The target is a DUF7674 domain-containing protein from the bacterial family Chitinophagaceae, and the sequence shown may cover just one domain. Its binding site is a largely helical surface where nonpolar and aromatic side chains lie beside a few charged and polar ones.

Target sequence: MNQYEVPACIEDELPEIKDELKTVSPVVNVFKTLQCLTGYTRKMIAAHDFKTAKKCFSLAGKIYETGNSVVRNAVENVFVYAFPSMFCRCEETERNRLYALMPMSLYTVYIAQVIKSGI

Starting minibinder, 90 residues: MSLEELLTKAVLNGDEEAAKEFLKEKQKEMNISEKKLKKYAKLIKLLSAHFSEKVEILKEEDDDEEEIEEKRKEYIKQFAPIIQLVLKAQ

Structure prediction before any mutation:
Amino acid sequence: MNQYEVPACIEDELPEIKDELKTVSPVVNVFKTLQCLTGYTRKMIAAHDFKTAKKCFSLAGKIYETGNSVVRNAVENVFVYAFPSMFCRCEETERNRLYALMPMSLYTVYIAQVIKSGI
Amino acid sequence: MSLEELLTKAVLNGDEEAAKEFLKEKQKEMNISEKKLKKYAKLIKLLSAHFSEKVEILKEEDDDEEEIEEKRKEYIKQFAPIIQLVLKAQ
């Protein structure tokens, strides 16, 4: 999957954010596209819609696992990097469940970021 | 028991004695600060909670004990790279 295919991939799984995708990036920009997905995921977590949050994690995981180097870099630096801000208002049990709902590919990236930042 | 075996038990089995022994041996080997040791302890607790919750989700979604155990073994394989990341952390 290249960076130009990412918006269609997101719209196919999450048609409800189609209008938001249009307003953020009329020209394909994978970083802005993933910022849109990140914002939607944050909204679903804040609303305690963990079923939709799981969909968002699975979608980001698919994009990461099938993406080229540009796409993988964007997922790491936009979506995974935002995990602290996504979970900051969650109770500990909710946070543990959200971490368990994501694909292991994304969790591995997150743990690598945690280790790099300060062990 | 090796550092890898201790860490694996601490994370996958929630073995608190293995976690304590891992931290004790890591402190000796690396001469790490108390602050850094606390960060290792937090990370081990985070990983243990994650694996435990994955298993709980499996049990909630499936009644077939053979399927649950098969998926659990797959998650163990998926945690191996994370175990290596922690072992190699400086």

The binder's third helix runs along the site, from target I119 past I115, I111, Y107 and A100 to R97. Its fourth helix lies alongside, against target M104, T108 and A112. All structures and binding effects here are predicted by computer, not measured in a laboratory.

Each candidate carries swaps in the binder and is compared with the baseline, the best design up to that point.

## Candidate 1

Would replacing the baseline with a candidate carrying L47→P, E53→V, K54→F and I57→L improve predicted binding?

No, it is a major setback, and the binder cannot be placed reliably on the target. All these positions lie in the third helix. In the baseline, L47 rests against target Y107 and I111, E53 forms a salt bridge with target R97, K54 hydrogen-bonds to the backbone of target A100, and I57 meets target R97, A100 and L101. Proline disrupts helices and phenylalanine cannot donate lysine's hydrogen bond, so both are plausible causes, though neither is tested alone.

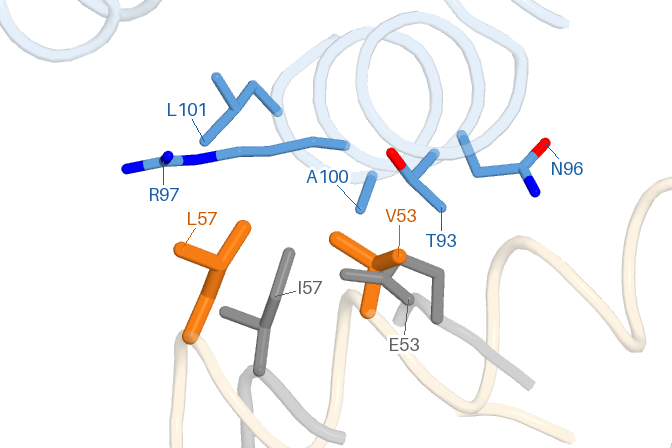
E53→V and I57→L near target R97, A100 and L101, with old side chains in gray, new ones in orange and target residues in blue. The close-ups each come from a single predicted structure, whose polar contacts are dashed; a bond that most other predictions lack is treated as absent in the text.

## Candidate 2

Is E60→D predicted to help or hurt?

Neither. In the third helix, E60 forms a salt bridge with target R97. Aspartate keeps the charge but is shorter, and it makes no lasting contact. Binder I57 also loses touch with target R97 and A100. The bridge appears to contribute little, and the baseline stays.

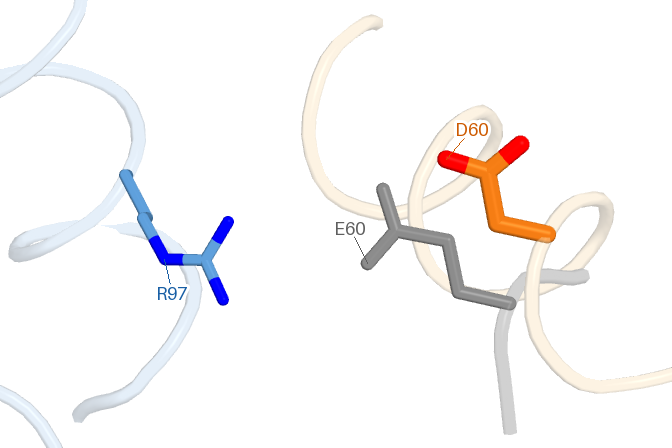
E60→D beside target R97.

## Candidate 3

Should the L46→E candidate be expected to bind worse than the baseline?

No, it should bind better. L46, in the third helix, leans on target Y99, whereas the glutamate only grazes target Y107. These contacts do not explain the gain. Perhaps the position is exposed enough to water to suit a charged, helix-friendly residue. This candidate becomes the baseline.

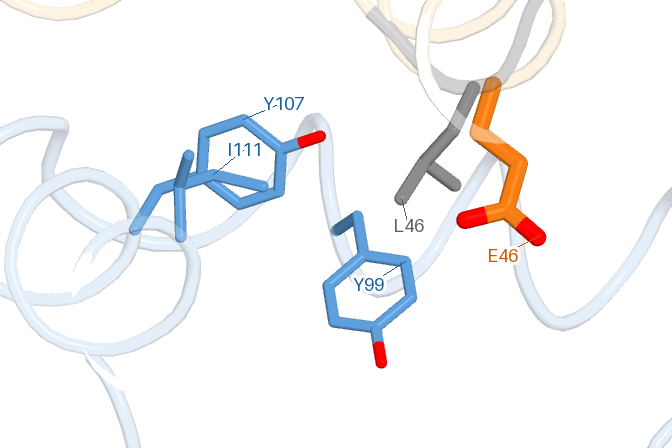
L46→E among target Y99, Y107 and I111.

## Candidate 4

Does E60→I make this a weaker binder in the predictions?

No, predicted binding is about unchanged. Isoleucine cannot form the salt bridge to target R97 and finds no steady partner, while binder I57 slips away from target A100 and L101. With both a shorter acid and a nonpolar residue tolerated, position 60 looks peripheral. The baseline keeps E60.

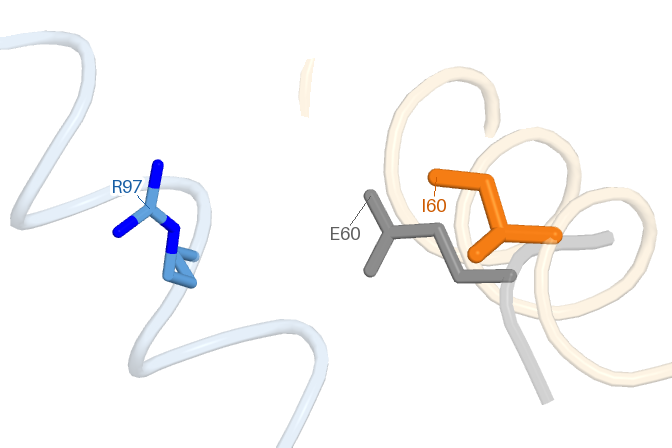
E60→I beside target R97.

## Candidate 5

Can you tell whether E53→W weakens predicted binding?

It is not weaker, just about equivalent. The tryptophan gives up glutamate's salt bridge to target R97 and its contact with A100, lying instead against target T93, N96 and R97. Elsewhere, binder E46 pairs with target R95, A49 reaches target N96, and K54 bonds to the backbone of target M102. Binder H50 loses its hydrogen bond to target Y107. Gains and losses may cancel, and the swap is not kept.

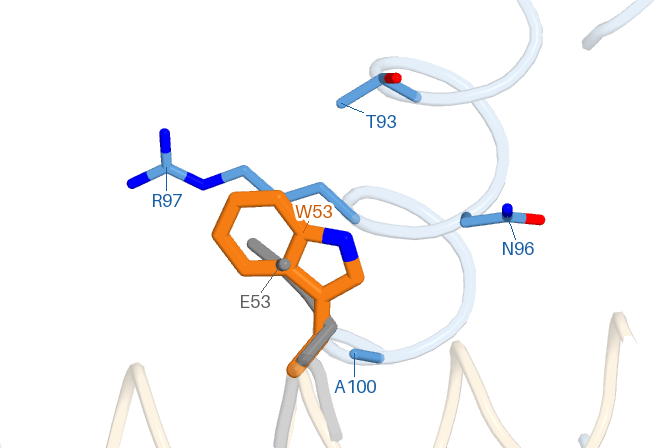
E53→W near target T93, N96, R97 and A100.

## Candidate 6

Would adopting E53→D, I57→M, E60→Y and L85→K improve the modelled binding?

No, this is a large step back. D53 only brushes target N96, R97 and A100. M57 keeps target A100 but loses R97 and L101, and Y60 makes no consistent contact. In the fourth helix, K85 touches target A112 as leucine does, but brings a charge to a nonpolar spot.

Each salt bridge to target R97 has proved dispensable alone. Losing them together, along with part of I57's contact, may loosen this end of the helix too much, although the blame cannot be divided.

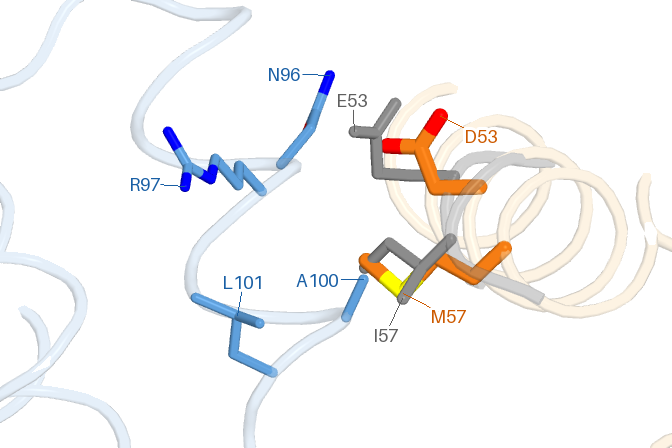
I57→M and E53→D near target N96, R97, A100 and L101.

## Candidate 7

Taken together, are L43→Q, K54→E, F79→M and A89→Y predicted to help or hurt?

They hurt badly, leaving no trustworthy bound arrangement. In the baseline, L43 in the third helix skims target I111, I115 and I119. F79 in the fourth helix meets target M104, and A89 in the terminal loop meets target I115. K54 donates a hydrogen bond to the backbone of target A100, which a charged glutamate cannot do. That reversal is a reasonable suspect, but so are a polar glutamine among isoleucines and a bulky tyrosine in alanine's place.

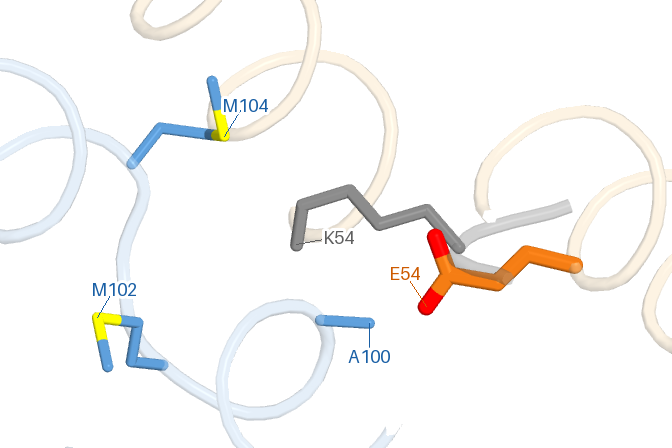
K54→E near target A100, M102 and M104, with the candidate laid onto the earlier design's pose.

## Candidate 8

Is a candidate with L43→I, E46→K, F79→L and I82→K expected to bind worse than the baseline?

Yes, the prediction is worse. There are new contacts: I43 settles against target V114 and I115, and K46 hydrogen-bonds to target Y107 and Y110. L79 retains target M104. However, I82 in the fourth helix covers target Y107, T108 and I111, while its lysine replacement reaches only M104. Binder K36, K39 and Y40 all let go of target I119. The binder seems to shift, and the new hydrogen bonds may not repay the lost nonpolar contact.

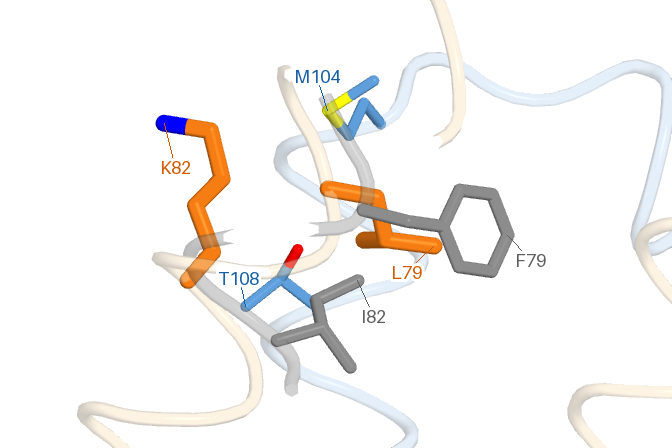
I82→K and F79→L near target M104 and T108, with the old binder laid onto the new pose.

## Candidate 9

Do L47→R, H50→Q, I82→Y and Q90→L make this a weaker binder in the model?

Yes, far weaker. R47 and Y82 both keep target I111 but lose Y107, and Y82 also leaves T108. H50, in the third helix, lies against target Y99, A100 and Y107. Glutamine there hydrogen-bonds to target N96 and Y107, but gives up A100 and the bond to Y99's backbone. Position 90, at the binder's tip, has no stable contact either way. A charge and a large ring probably fit poorly around target I111, though the swaps are not separated.

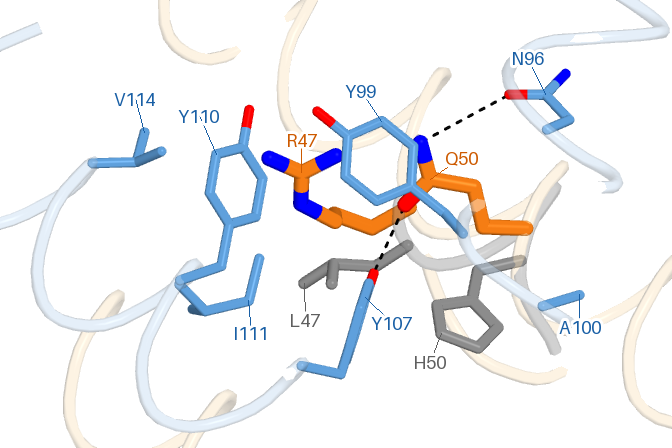
H50→Q and L47→R near target N96, Y99, A100, Y107 and I111.

## Candidate 10

What about H50→P with I57→E: is that predicted to weaken binding?

Yes, greatly, and no dependable binding position emerges. Proline removes the ring that sits among target Y99, A100 and Y107, and it lacks the backbone hydrogen needed in mid-helix. Glutamate puts a charge where I57 meets target A100 and L101, albeit near the positive R97. Either swap could be responsible.

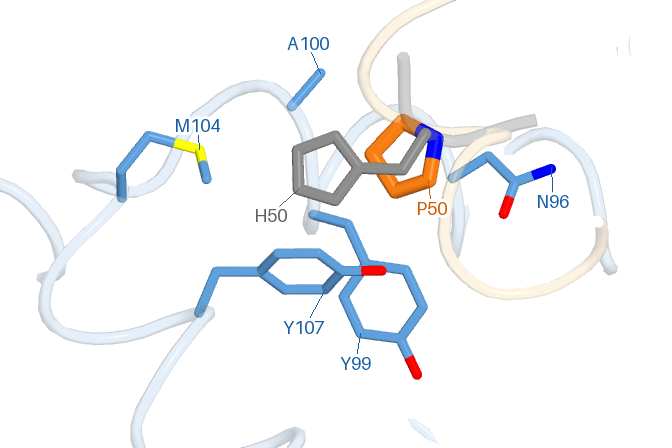
H50→P near target Y99, A100, M104 and Y107.

## Candidate 11

Would trading the baseline for the L47→I and Q78→E candidate improve predicted binding?

Yes, it is an improvement. I47 stays on target I111 but no longer touches Y107. In the fourth helix, E78 meets target M104 just as glutamine does. Binder E53 gains contact with target N96, while K54 loses its bond to target A100 and its contact with M104.

The contacts offer no clear reason for the gain. Isoleucine may fit target I111 better, or the added negative charge may suit a site with basic residues nearby. Both swaps enter the baseline.

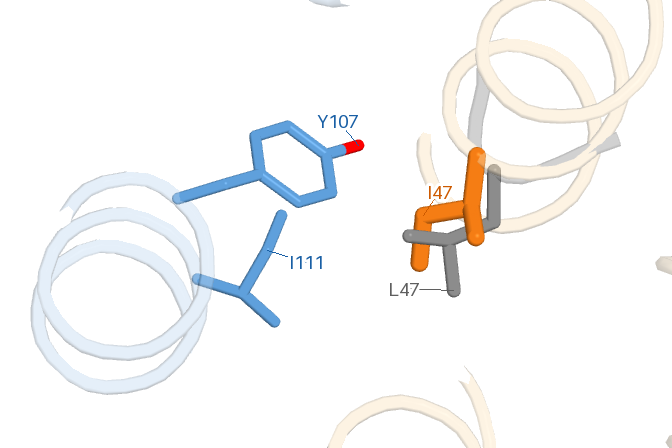
L47→I beside target Y107 and I111.

## Candidate 12

Does the pair Y40→W and H50→F help or hurt in the predictions?

It does neither. W40, in the third helix, rests on target I119 as tyrosine does. F50 loses histidine's hydrogen bond to the backbone of target Y99, but keeps Y99, A100 and Y107 and adds M104. Binder K54 bonds to the backbones of target A100 and M102. A ring that fills this space may matter more than one that hydrogen-bonds. The baseline is unchanged.

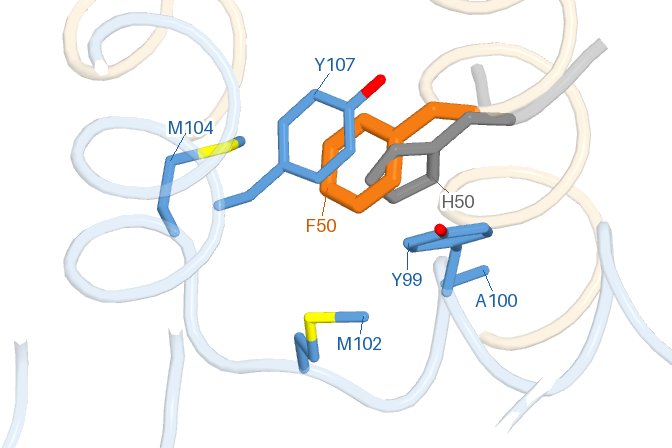
H50→F among target Y99, A100, M102, M104 and Y107.

## Candidate 13

Should we expect worse binding with F79→S and L85→E?

No, it should be about the same as the baseline. S79 has only a faint contact with target M104, and E85 only fringes target A112 and I115. Binder H50 now reaches target M104, perhaps covering for the missing phenylalanine, and K54 again bonds to the backbones of target A100 and M102. Neither fourth-helix position seems to require a large nonpolar side chain. The swaps are not kept.

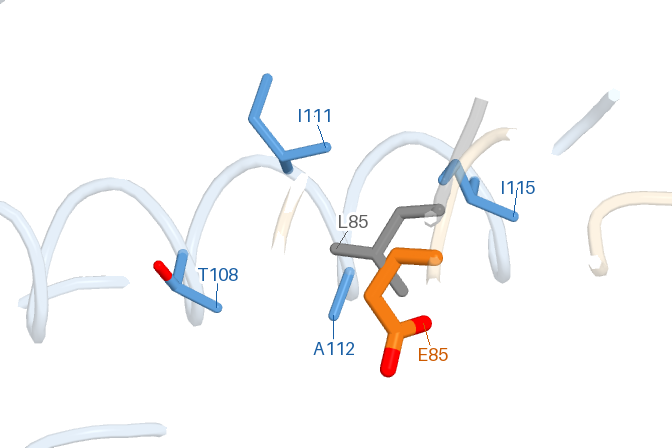
L85→E near target T108, I111, A112 and I115.

## Candidate 14

Do A49→T, H50→F, E53→L and F79→T yield a weaker predicted binder?

No, a stronger one. In the third helix, T49 sits against target N96, which alanine scarcely reaches. L53 also meets target N96, while leaving R97 and A100. F50 spans target Y99, A100, M104 and Y107, and T79 just brushes M104. Binder E46 gains a hydrogen bond to target Y110, and K54 bonds to the backbones of target A100 and M102.

A closer fit around target N96 and M104 may explain the gain. No swap earns individual credit, and F50 has already appeared in a candidate that made no difference. All four are carried forward.

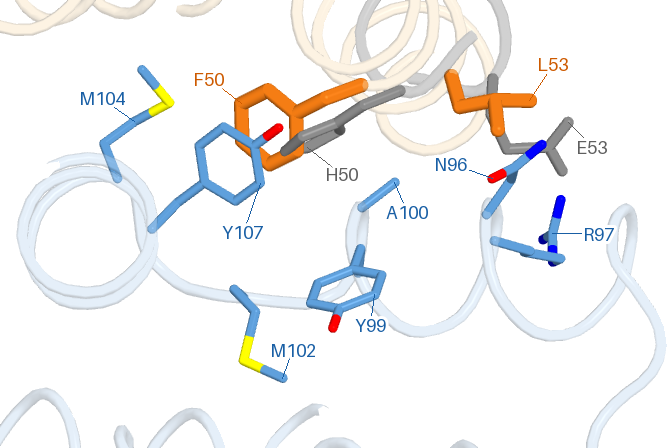
H50→F and E53→L near target N96, R97, Y99, A100, M104 and Y107.

## Candidate 15

Is the combination of I57→L and L85→M predicted to weaken binding?

It comes out roughly equivalent. L57 keeps target A100 but loses R97 and L101. The longer M85 extends from target A112 to T108 and I111. Contact gained at one end of the interface may offset contact lost at the other, and the baseline stands.

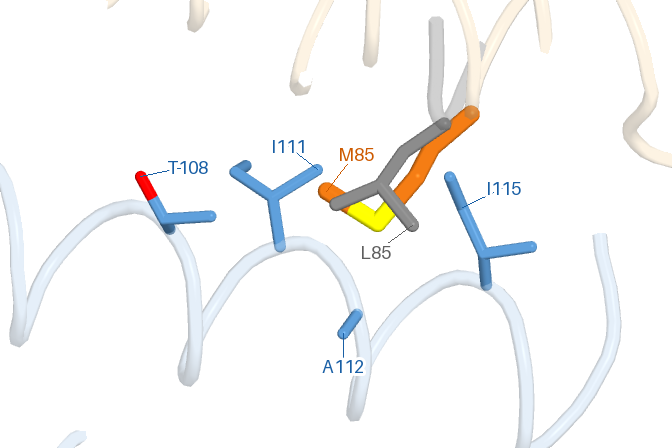
L85→M near target T108, I111, A112 and I115.

## Candidate 16

Would switching to the K54→Q and L85→Y candidate improve the computed binding?

No, it is a severe setback. Q54 keeps the hydrogen bond to the backbone of target M102, but merely touches A100 and lacks lysine's charge. Y85 adds target T108 to its contact with A112, while binder I82 loses target I111. The tyrosine may crowd the fourth helix, or the lysine's charge may be important. Every candidate that replaces K54 fares far worse, but each carries other swaps too.

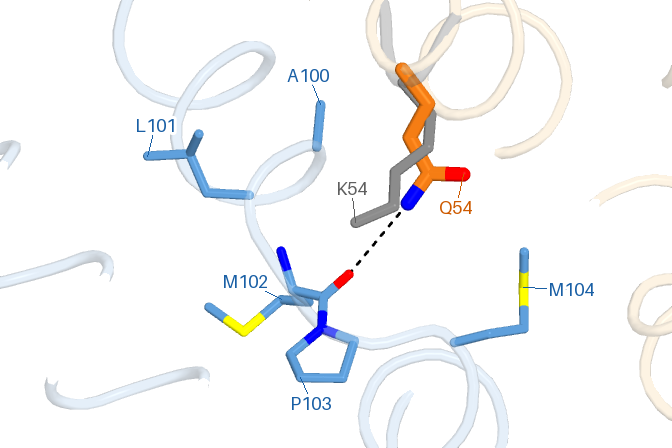
K54→Q near target A100, L101, M102, P103 and M104.

## What the target asks of a binder

The best design overall is candidate 14, which differs from the start by L46→E, L47→I, A49→T, H50→F, E53→L, Q78→E and F79→T. It is predicted to bind far better than the starting design, and its interface is modelled with confidence.

Final sequence: MSLEELLTKAVLNGDEEAAKEFLKEKQKEMNISEKKLKKYAKLIKEISTFFSLKVEILKEEDDDEEEIEEKRKEYIKETAPIIQLVLKAQ

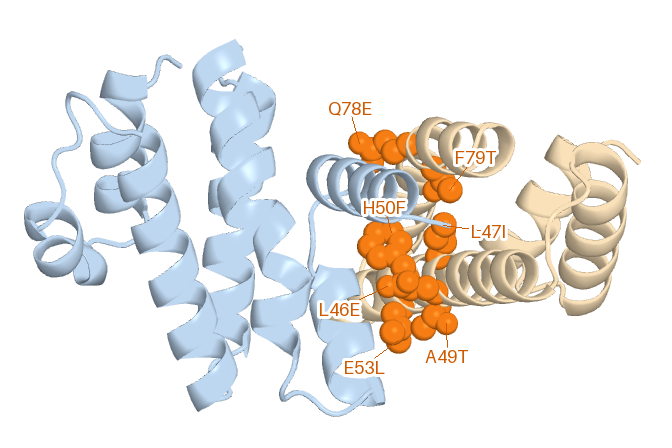
The whole final complex, with the target in pale blue, the binder in pale orange and side chains that differ from the start as orange spheres.

The predictions favor an unbroken third helix with a nonpolar center. Binder position 50 suits a ring, phenylalanine or histidine, among target Y99, A100, M104 and Y107. Isoleucines at binder positions 47 and 82 flank target I111, and isoleucine or leucine at 57 meets target A100. Binder L43 and Y40 extend the contact to target I115 and I119.

Around this center, the predictions favor lysine at binder position 54, bonding to the target's backbone, and glutamate over leucine at 46, the only gain traced to a single swap. T49 and L53 against target N96, and E78 against target M104, belong to improved combinations. Binder positions 53, 60 and 79 tolerate varied side chains, and neither salt bridge to target R97 looks essential by itself.

The changes to avoid are inferred from grouped swaps. The predictions disfavor proline in the third helix, replacement of binder K54, charges at 47, 57 or 82, tyrosine at 82 or 85, and stripping several contacts from target R97 at once.